Biochemist: The starting design is a 65-residue minibinder against a carboxypeptidase regulatory-like domain-containing protein from Flavobacteriaceae.

The target sequence is: MMKKLILLLCLALVSCDFNDGSNDDDLVCTAQFVYGLVVTVKDASTGEDLEGVTITAIDGEYEETLMESGPGPVVYLGAGERPGNYTLTIQKEGFQTIVSTFINVTADVCHVVPQELSFNLQPN

The binder starts as: PPPEYYYVKYRPAEREVRSMPREEKRRALRELIEELAQIIREDPEPPPSVIEYYEYFVRELEELQ

This is the structural model for those sequences.
């Protein structure tokens, strides 16, 4: 009787205590929003960063277009706080299309871990 | 605002400013810098995108002078 109740009560208390693992992890996760895909695209012939690139990220049935961002040298951002196994299709008028291999975006306890990638597009 | 808000808002302005004649560019940069400075004054933890665009437009204005 009491042994089973005490055991259940101890497990509940231990679970609550261990679920507050904030002491170990610096569990003040930042409110920062982290992009899992951080992509640069260059013209293979000039080495210049390319603006106006369409980058489509696919993870099974999930699809998004990466956001062209600045300031200054252009970067393409996506998979915001979304882990997944992505392929990228990288397209621009006047260039040969690239389809990437799988890109695994993982998360730690707080945020996705950014995957920084660079692609060179070949002019037609 | 959503995390992409300031990147979406300021990327077109960055492109537009880049193509302006020098006098228009200077005026536009001053306006953008003041707008971003106000956001920084009002937010104890401004988003990285705000800081990044503020510093970028300040550098662009310095290069015009």
């Amino acid at each position: 009787m009491m042994k089973k109740l005490i055991l259940l009560l101890c497990l509940a208390l231990v679970s609550c205590d261990f679920n507050d693992g904030s002491n170990d992890d610096d569990l003040v996760c930042t409110a920062q929003f982290v992009y899992g895909l951080v992509v640069t695209v260059k013209d293979a012939s000039t080495g210049e960063d390319l603006e106006g690139v369409t980058i489509t990220a696919i993870d099974g049935e999930y699809e998004e277009t990466l956001m062209e961002s600045g300031p200054g040298p252009v970067v393409y951002l996506g998979a915001g706080e979304r882990p997944g196994n992505y392929t990228l299709t990288i397209q621009k008028e006047g260039f040969q299309t690239i389809v990437s291999t799988f890109i695994n975006v993982t998360a730690d306890v707080c945020h996705v871990v950014p995957q920084e990638l660079s692609f060179n597009l070949q002019p037609n | 605002p959503p995390p992409e808000y300031y990147y979406v808002k300021y990327r077109p302005a960055e492109r537009e400013v880049r193509s302006m004649p020098r006098e228009e560019k200077r005026r536009a940069l001053r306006e953008l810098i003041e707008e971003l400075a106000q956001i920084i004054r009002e937010d104890p933890e401004p988003p990285p995108s705000v800081i990044e665009y503020y510093e970028y437009f300040v550098r662009e204005l310095e290069e015009l002078q």

How does it sit?

Structural biologist: The structures and the effects on binding all come from computation, not measurement. On binder helix 1, E4, Y7 and V8 lie against the target's strand residue M67, while R11, R15 and R18 form salt bridges with target E51. Binder E14, with E52, Y53 and Y56 of helix 3, gathers around P71 in the target's G70–G72 loop.

Biochemist: Each step edits the running best. What does Y53N do in helix 3?

Structural biologist: Predicted affinity is far lower. The tyrosine rests against target G70 and P71, and with asparagine the binder has no reliable placement. Aromatic rings often stack well on proline, so the lost ring may be the cause.

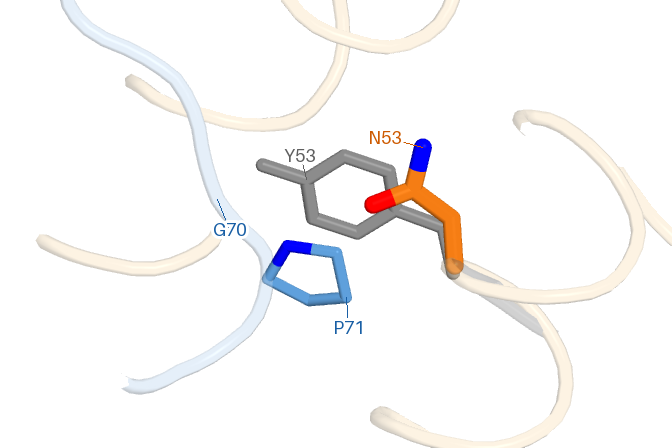
Y53N overlaid on the earlier pose, with the old side chain gray, the new one orange, and target G70 and P71 blue. Throughout, dashed lines are the polar contacts of just the one model drawn; the text goes by what most predictions agree on, which may be fewer bonds.

Biochemist: And Y53T?

Structural biologist: It also ranks far worse, with an uncertain pose. Threonine is probably too short to cover target G70 and P71 as tyrosine does.

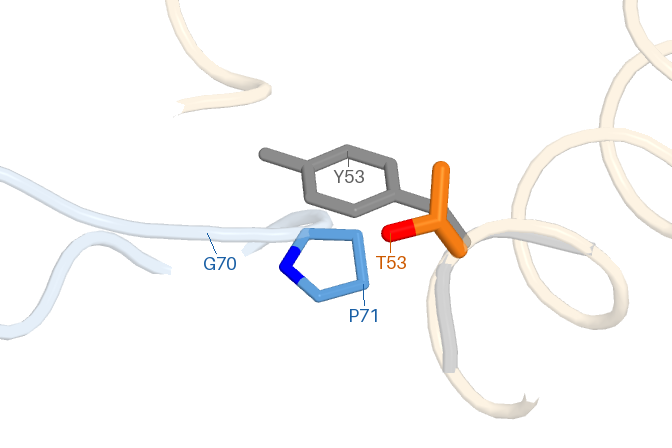
Y53T overlaid on the earlier pose, beside target G70 and P71.

Biochemist: What about Y56Q, a turn along the helix?

Structural biologist: The calculation disfavors it. Binder Y56 lies against target P71 and G72, and a flexible glutamine may be a poor substitute for that flat surface, though its own contacts can't be assigned.

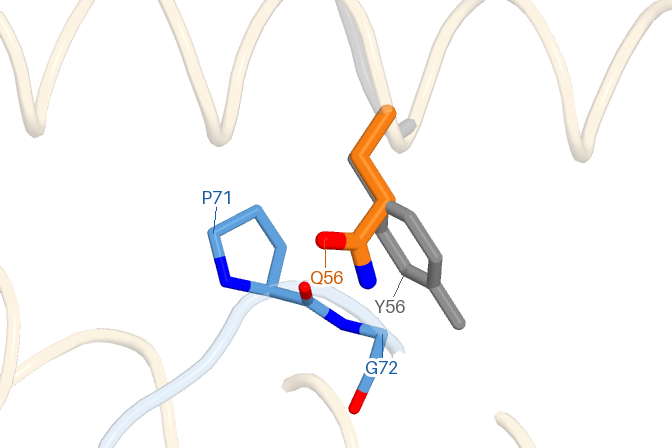
Y56Q overlaid on the earlier pose, beside target P71 and G72.

Biochemist: How does E14D fare in helix 1?

Structural biologist: It is predicted to bind worse. The glutamate touches target P71 and hydrogen-bonds to the backbone of G72. Aspartate keeps the charge but is a carbon shorter, which suggests that reach matters, although the variant's pose is too uncertain to show it.

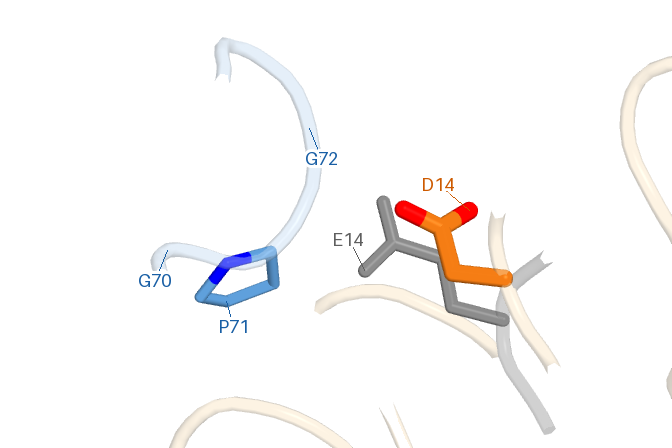
E14D with target G70, P71 and G72.

Biochemist: What happens with Y7V?

Structural biologist: It ranks about the same, so Y7 stays. The tyrosine contacts target M67, S69 and L77, whereas valine meets E68, S69 and G70. Binder P3 and V8 lose touch with target F33 and M67, respectively. Binder R11 trades its salt bridge to target E51 for simple contact and gains a hydrogen bond to the S69 backbone. These shifts may offset one another.

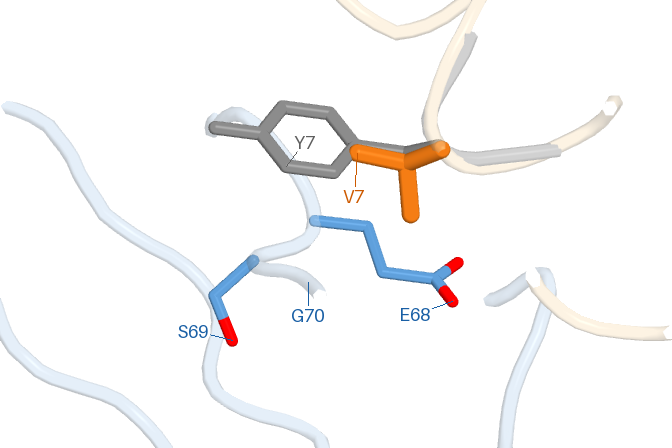
Y7V with target E68, S69 and G70, the old binder overlaid on the new pose.

Biochemist: And R11Q, in the same helix?

Structural biologist: That is strongly disfavored. The arginine pairs with target E51 and E68, lies along S69, G70 and V74, and hydrogen-bonds to the G72 backbone. Glutamine yields no dependable pose, perhaps because it gives up those interactions and offers little in exchange.

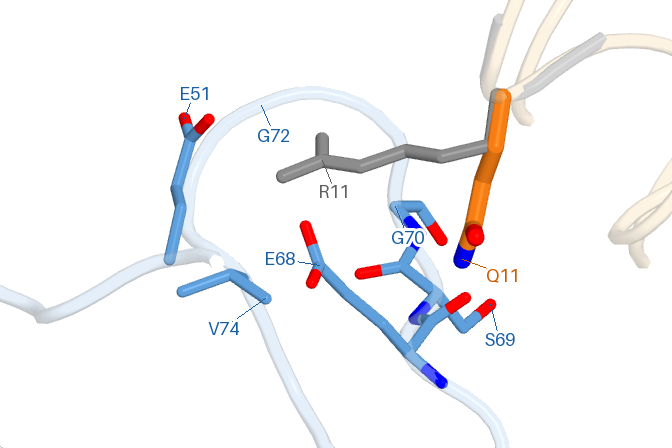
R11Q overlaid on the earlier pose, with target E51, E68, S69, G70, G72 and V74.

Biochemist: How does R11H compare?

Structural biologist: It ranks worse than the running best, a smaller drop than with glutamine. Its placement is unclear, but the small ring might replace some of arginine's packing along target S69 and G70.

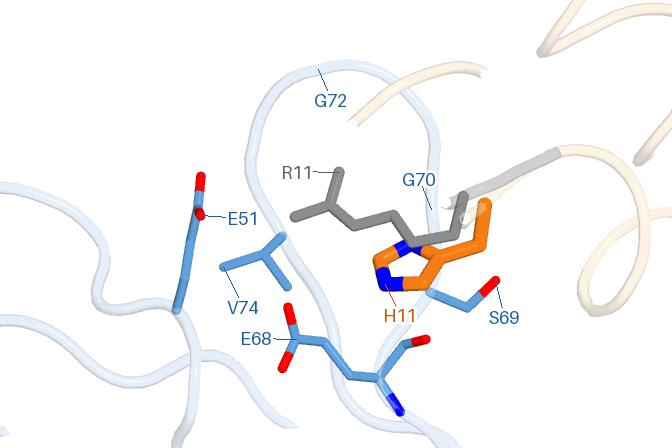
R11H with target E51, E68, S69, G70, G72 and V74.

Biochemist: Back in helix 3, what does Y53H give?

Structural biologist: Lower predicted affinity, though the loss is milder than with asparagine or threonine. Histidine may partly mimic the tyrosine ring against target G70 and P71, but there is no trustworthy pose to confirm that.

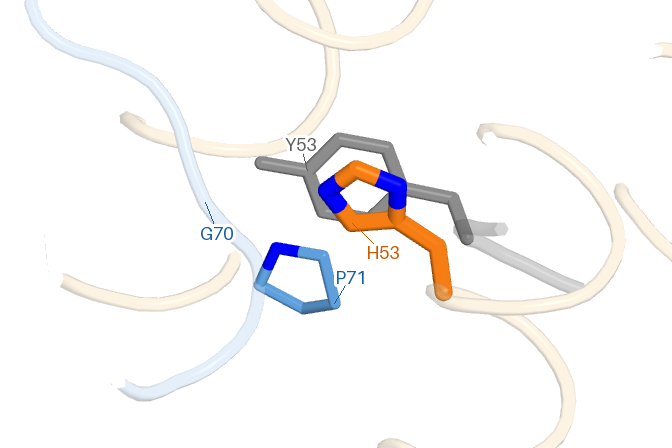
Y53H with target G70 and P71.

Biochemist: And a hydrophobic side chain there, Y53I?

Structural biologist: It is predicted to bind far worse, and the binder can't be placed with confidence. Hydrophobicity alone seems insufficient at target G70 and P71, so shape probably counts.

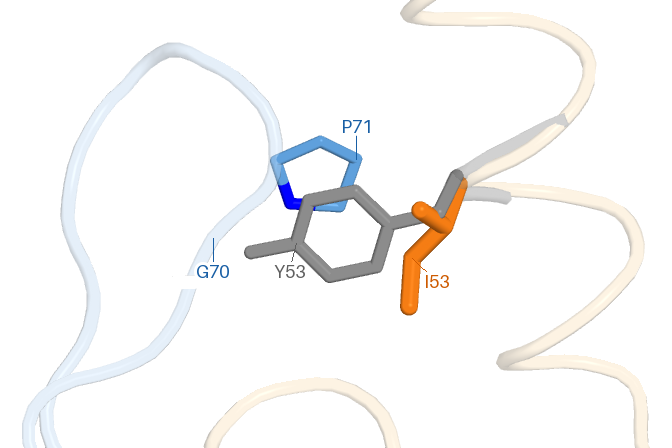
Y53I overlaid on the earlier pose, beside target G70 and P71.

Biochemist: What about V58I, further along that helix?

Structural biologist: The ranking is essentially unchanged. Neither side chain makes lasting contact with the target, and the starting design remains the running best.

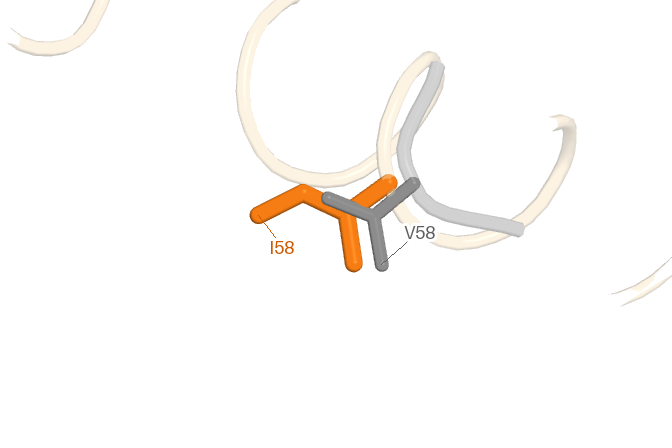
V58I, with no target residue near enough to draw.

Biochemist: What does R11Y do?

Structural biologist: Predicted affinity is far higher, and this becomes the running best. Arginine's salt bridges go, but the tyrosine hydrogen-bonds to target E68 and lies against E68, S69 and G70. Elsewhere, binder Y7 gains contact with target Y35, binder R18 hydrogen-bonds to the target's G72 backbone, and binder P48 reaches target Q32, while binder V8 leaves target M67.

My inference is that a broad ring with a polar tip suits this stretch better than a positive charge does. Glutamine has no ring, and histidine has less reach.

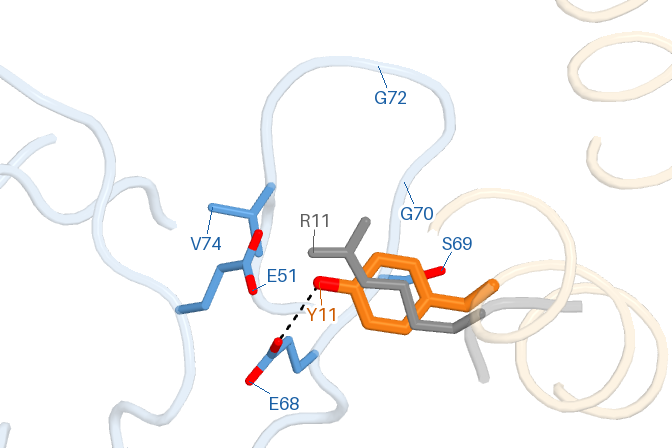
R11Y with target E51, E68, S69, G70, G72 and V74.

Biochemist: With Y11 carried forward, how does P48I fare at the start of helix 3?

Structural biologist: The calculation favors it, and it joins the running best. Proline simply touches target Q32, whereas isoleucine forms a backbone hydrogen bond with it. Binder P46 gains a backbone hydrogen bond to Q32 as well, while binder R18 loses its bond to target G72. Replacing proline frees a backbone NH and relaxes the local geometry, which may matter more than the new side chain.

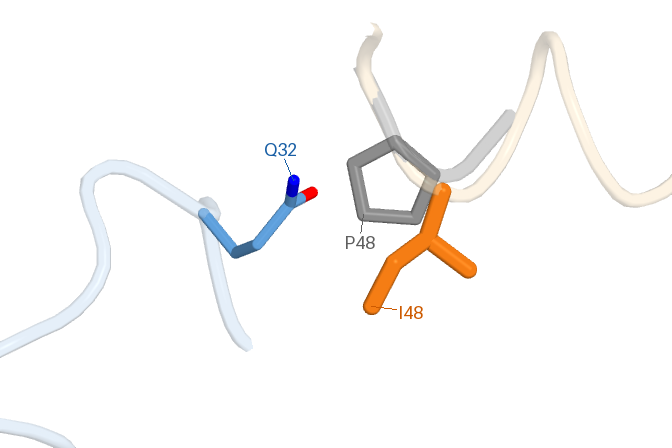
P48I with target Q32.

Biochemist: The next step is P21S, in a binder loop. What changes?

Structural biologist: Predicted affinity stays about level, and the edit isn't kept. Neither proline nor serine engages the target consistently.

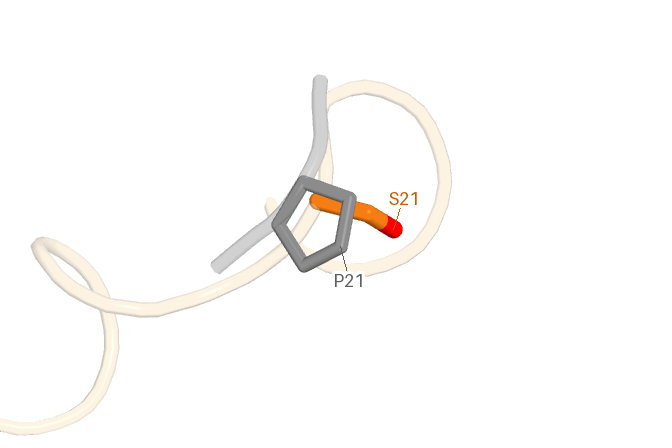
P21S, with no target residue near enough to draw.

Biochemist: What about Y53W?

Structural biologist: It ranks far worse. In the running best, Y53 hydrogen-bonds to the backbone of target G70 besides covering G70 and P71. Tryptophan gives no reliable pose. It is aromatic, but its bulk and lack of a hydroxyl may spoil the fit.

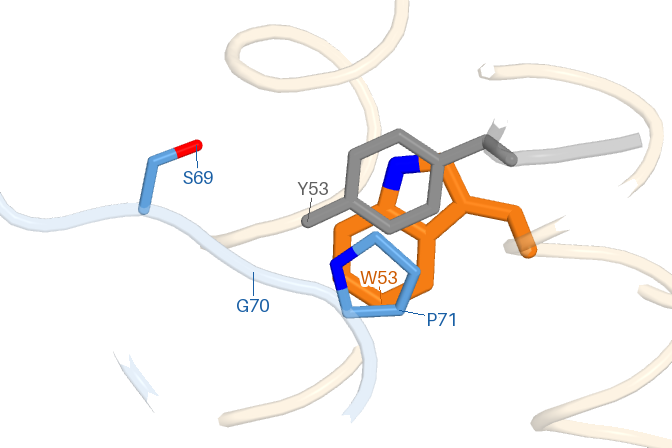
Y53W with target S69, G70 and P71.

Biochemist: And Y53R?

Structural biologist: Predicted binding is much weaker, and the placement is again doubtful. Arginine can donate hydrogen bonds, but presumably can't reproduce both the ring against target P71 and the bond to G70.

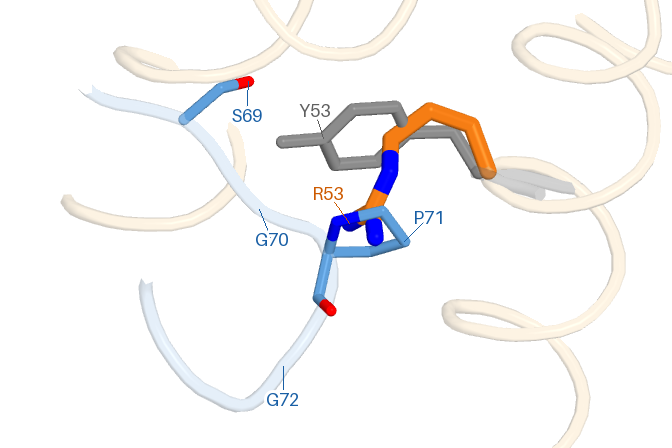
Y53R overlaid on the earlier pose, with target S69, G70, P71 and G72.

Biochemist: How does E4Y do, early in helix 1?

Structural biologist: It is heavily disfavored. The glutamate rests against target M67, and the tyrosine variant has no clear pose. Crowding is possible, but the contacts don't explain so large a loss.

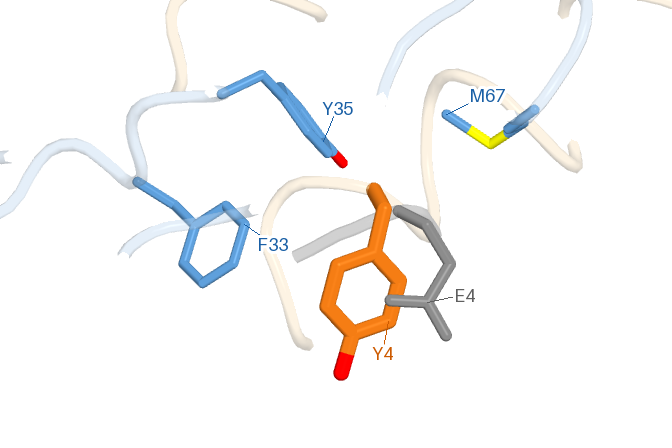
E4Y overlaid on the earlier pose, with target F33, Y35 and M67.

Biochemist: What comes of R15K?

Structural biologist: It is predicted to bind about equally well, so R15 stays. Lysine preserves the salt bridge with target E51, suggesting that either positive side chain serves.

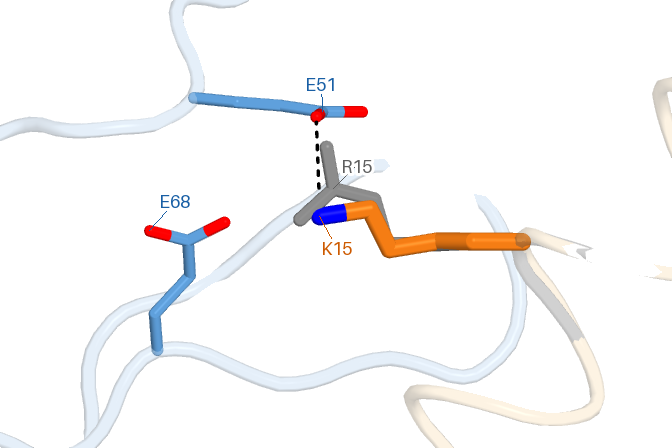
R15K with target E51 and E68, the old binder overlaid on the new pose.

Biochemist: And E14F?

Structural biologist: That ranks far worse, leaving the pose unresolved. Phenylalanine could in principle lie on target P71, but its side chain can't make glutamate's hydrogen bond to the G72 backbone. Together with E14D, this suggests a need for both polarity and length.

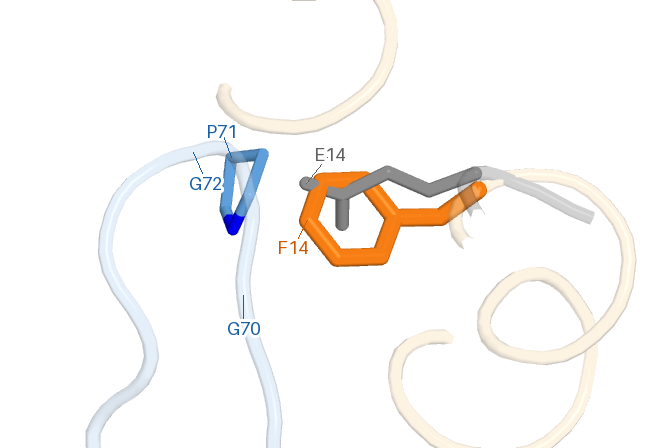
E14F overlaid on the earlier pose, with target G70, P71 and G72.

Biochemist: What does I48N do?

Structural biologist: The calculation has no real preference, and I48 is retained. Asparagine keeps the backbone hydrogen bond to target Q32 and also rests against that residue. Similar results from such different side chains support the idea that the backbone matters here.

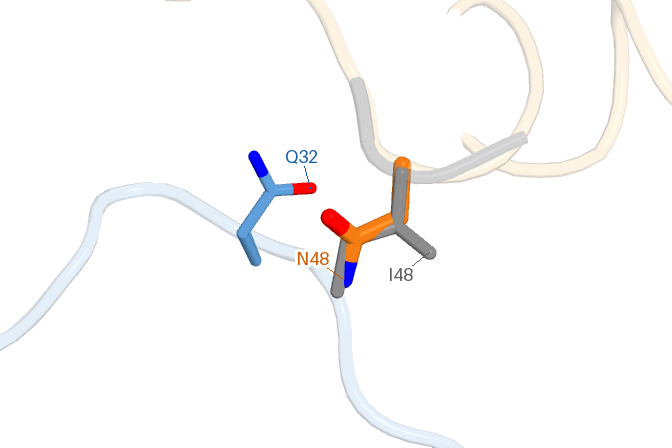
I48N with target Q32.

Biochemist: Which design ranks best overall?

Structural biologist: The one carrying R11Y and P48I, which is predicted to bind far better than the start. Its interface is modelled with confidence, and also has binder E45 touching target A31 and hydrogen-bonding to its backbone.

Its sequence is: PPPEYYYVKYYPAEREVRSMPREEKRRALRELIEELAQIIREDPEPPISVIEYYEYFVRELEELQ

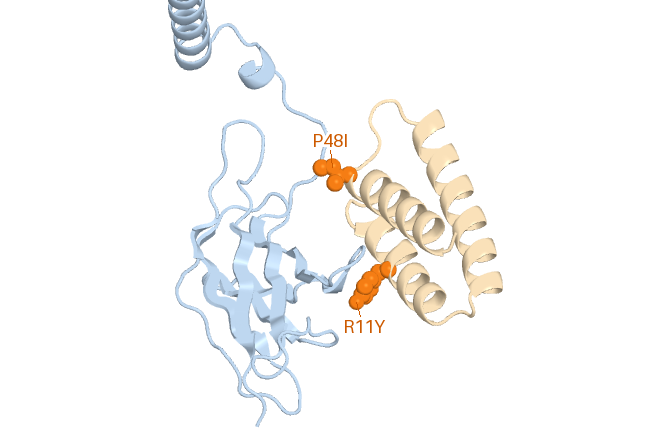
The final complex, with the target pale blue, the binder pale orange, and the side chains from R11Y and P48I as orange spheres.

Biochemist: So what does this target want from a binder?

Structural biologist: The predictions favor tyrosines laid along the target's stretch from E68 to G72. Binder Y11 and Y53 each combine ring packing with a hydrogen bond, and Y56 adds cover over target P71 and G72. They also favor glutamate at binder position 14, reaching the target's G72 backbone, and a residue at 48 whose backbone can bond to target Q32, with isoleucine and asparagine about equal. Positive side chains at binder 15 and 18 pair with target E51, and lysine serves at 15. Binder position 7 tolerates valine, while the edits at 21 and 58 make little difference.

The predictions argue against replacing binder Y53, even with another aromatic, and against glutamine or histidine at 11, glutamine at 56, aspartate or phenylalanine at 14, tyrosine at 4 and proline at 48.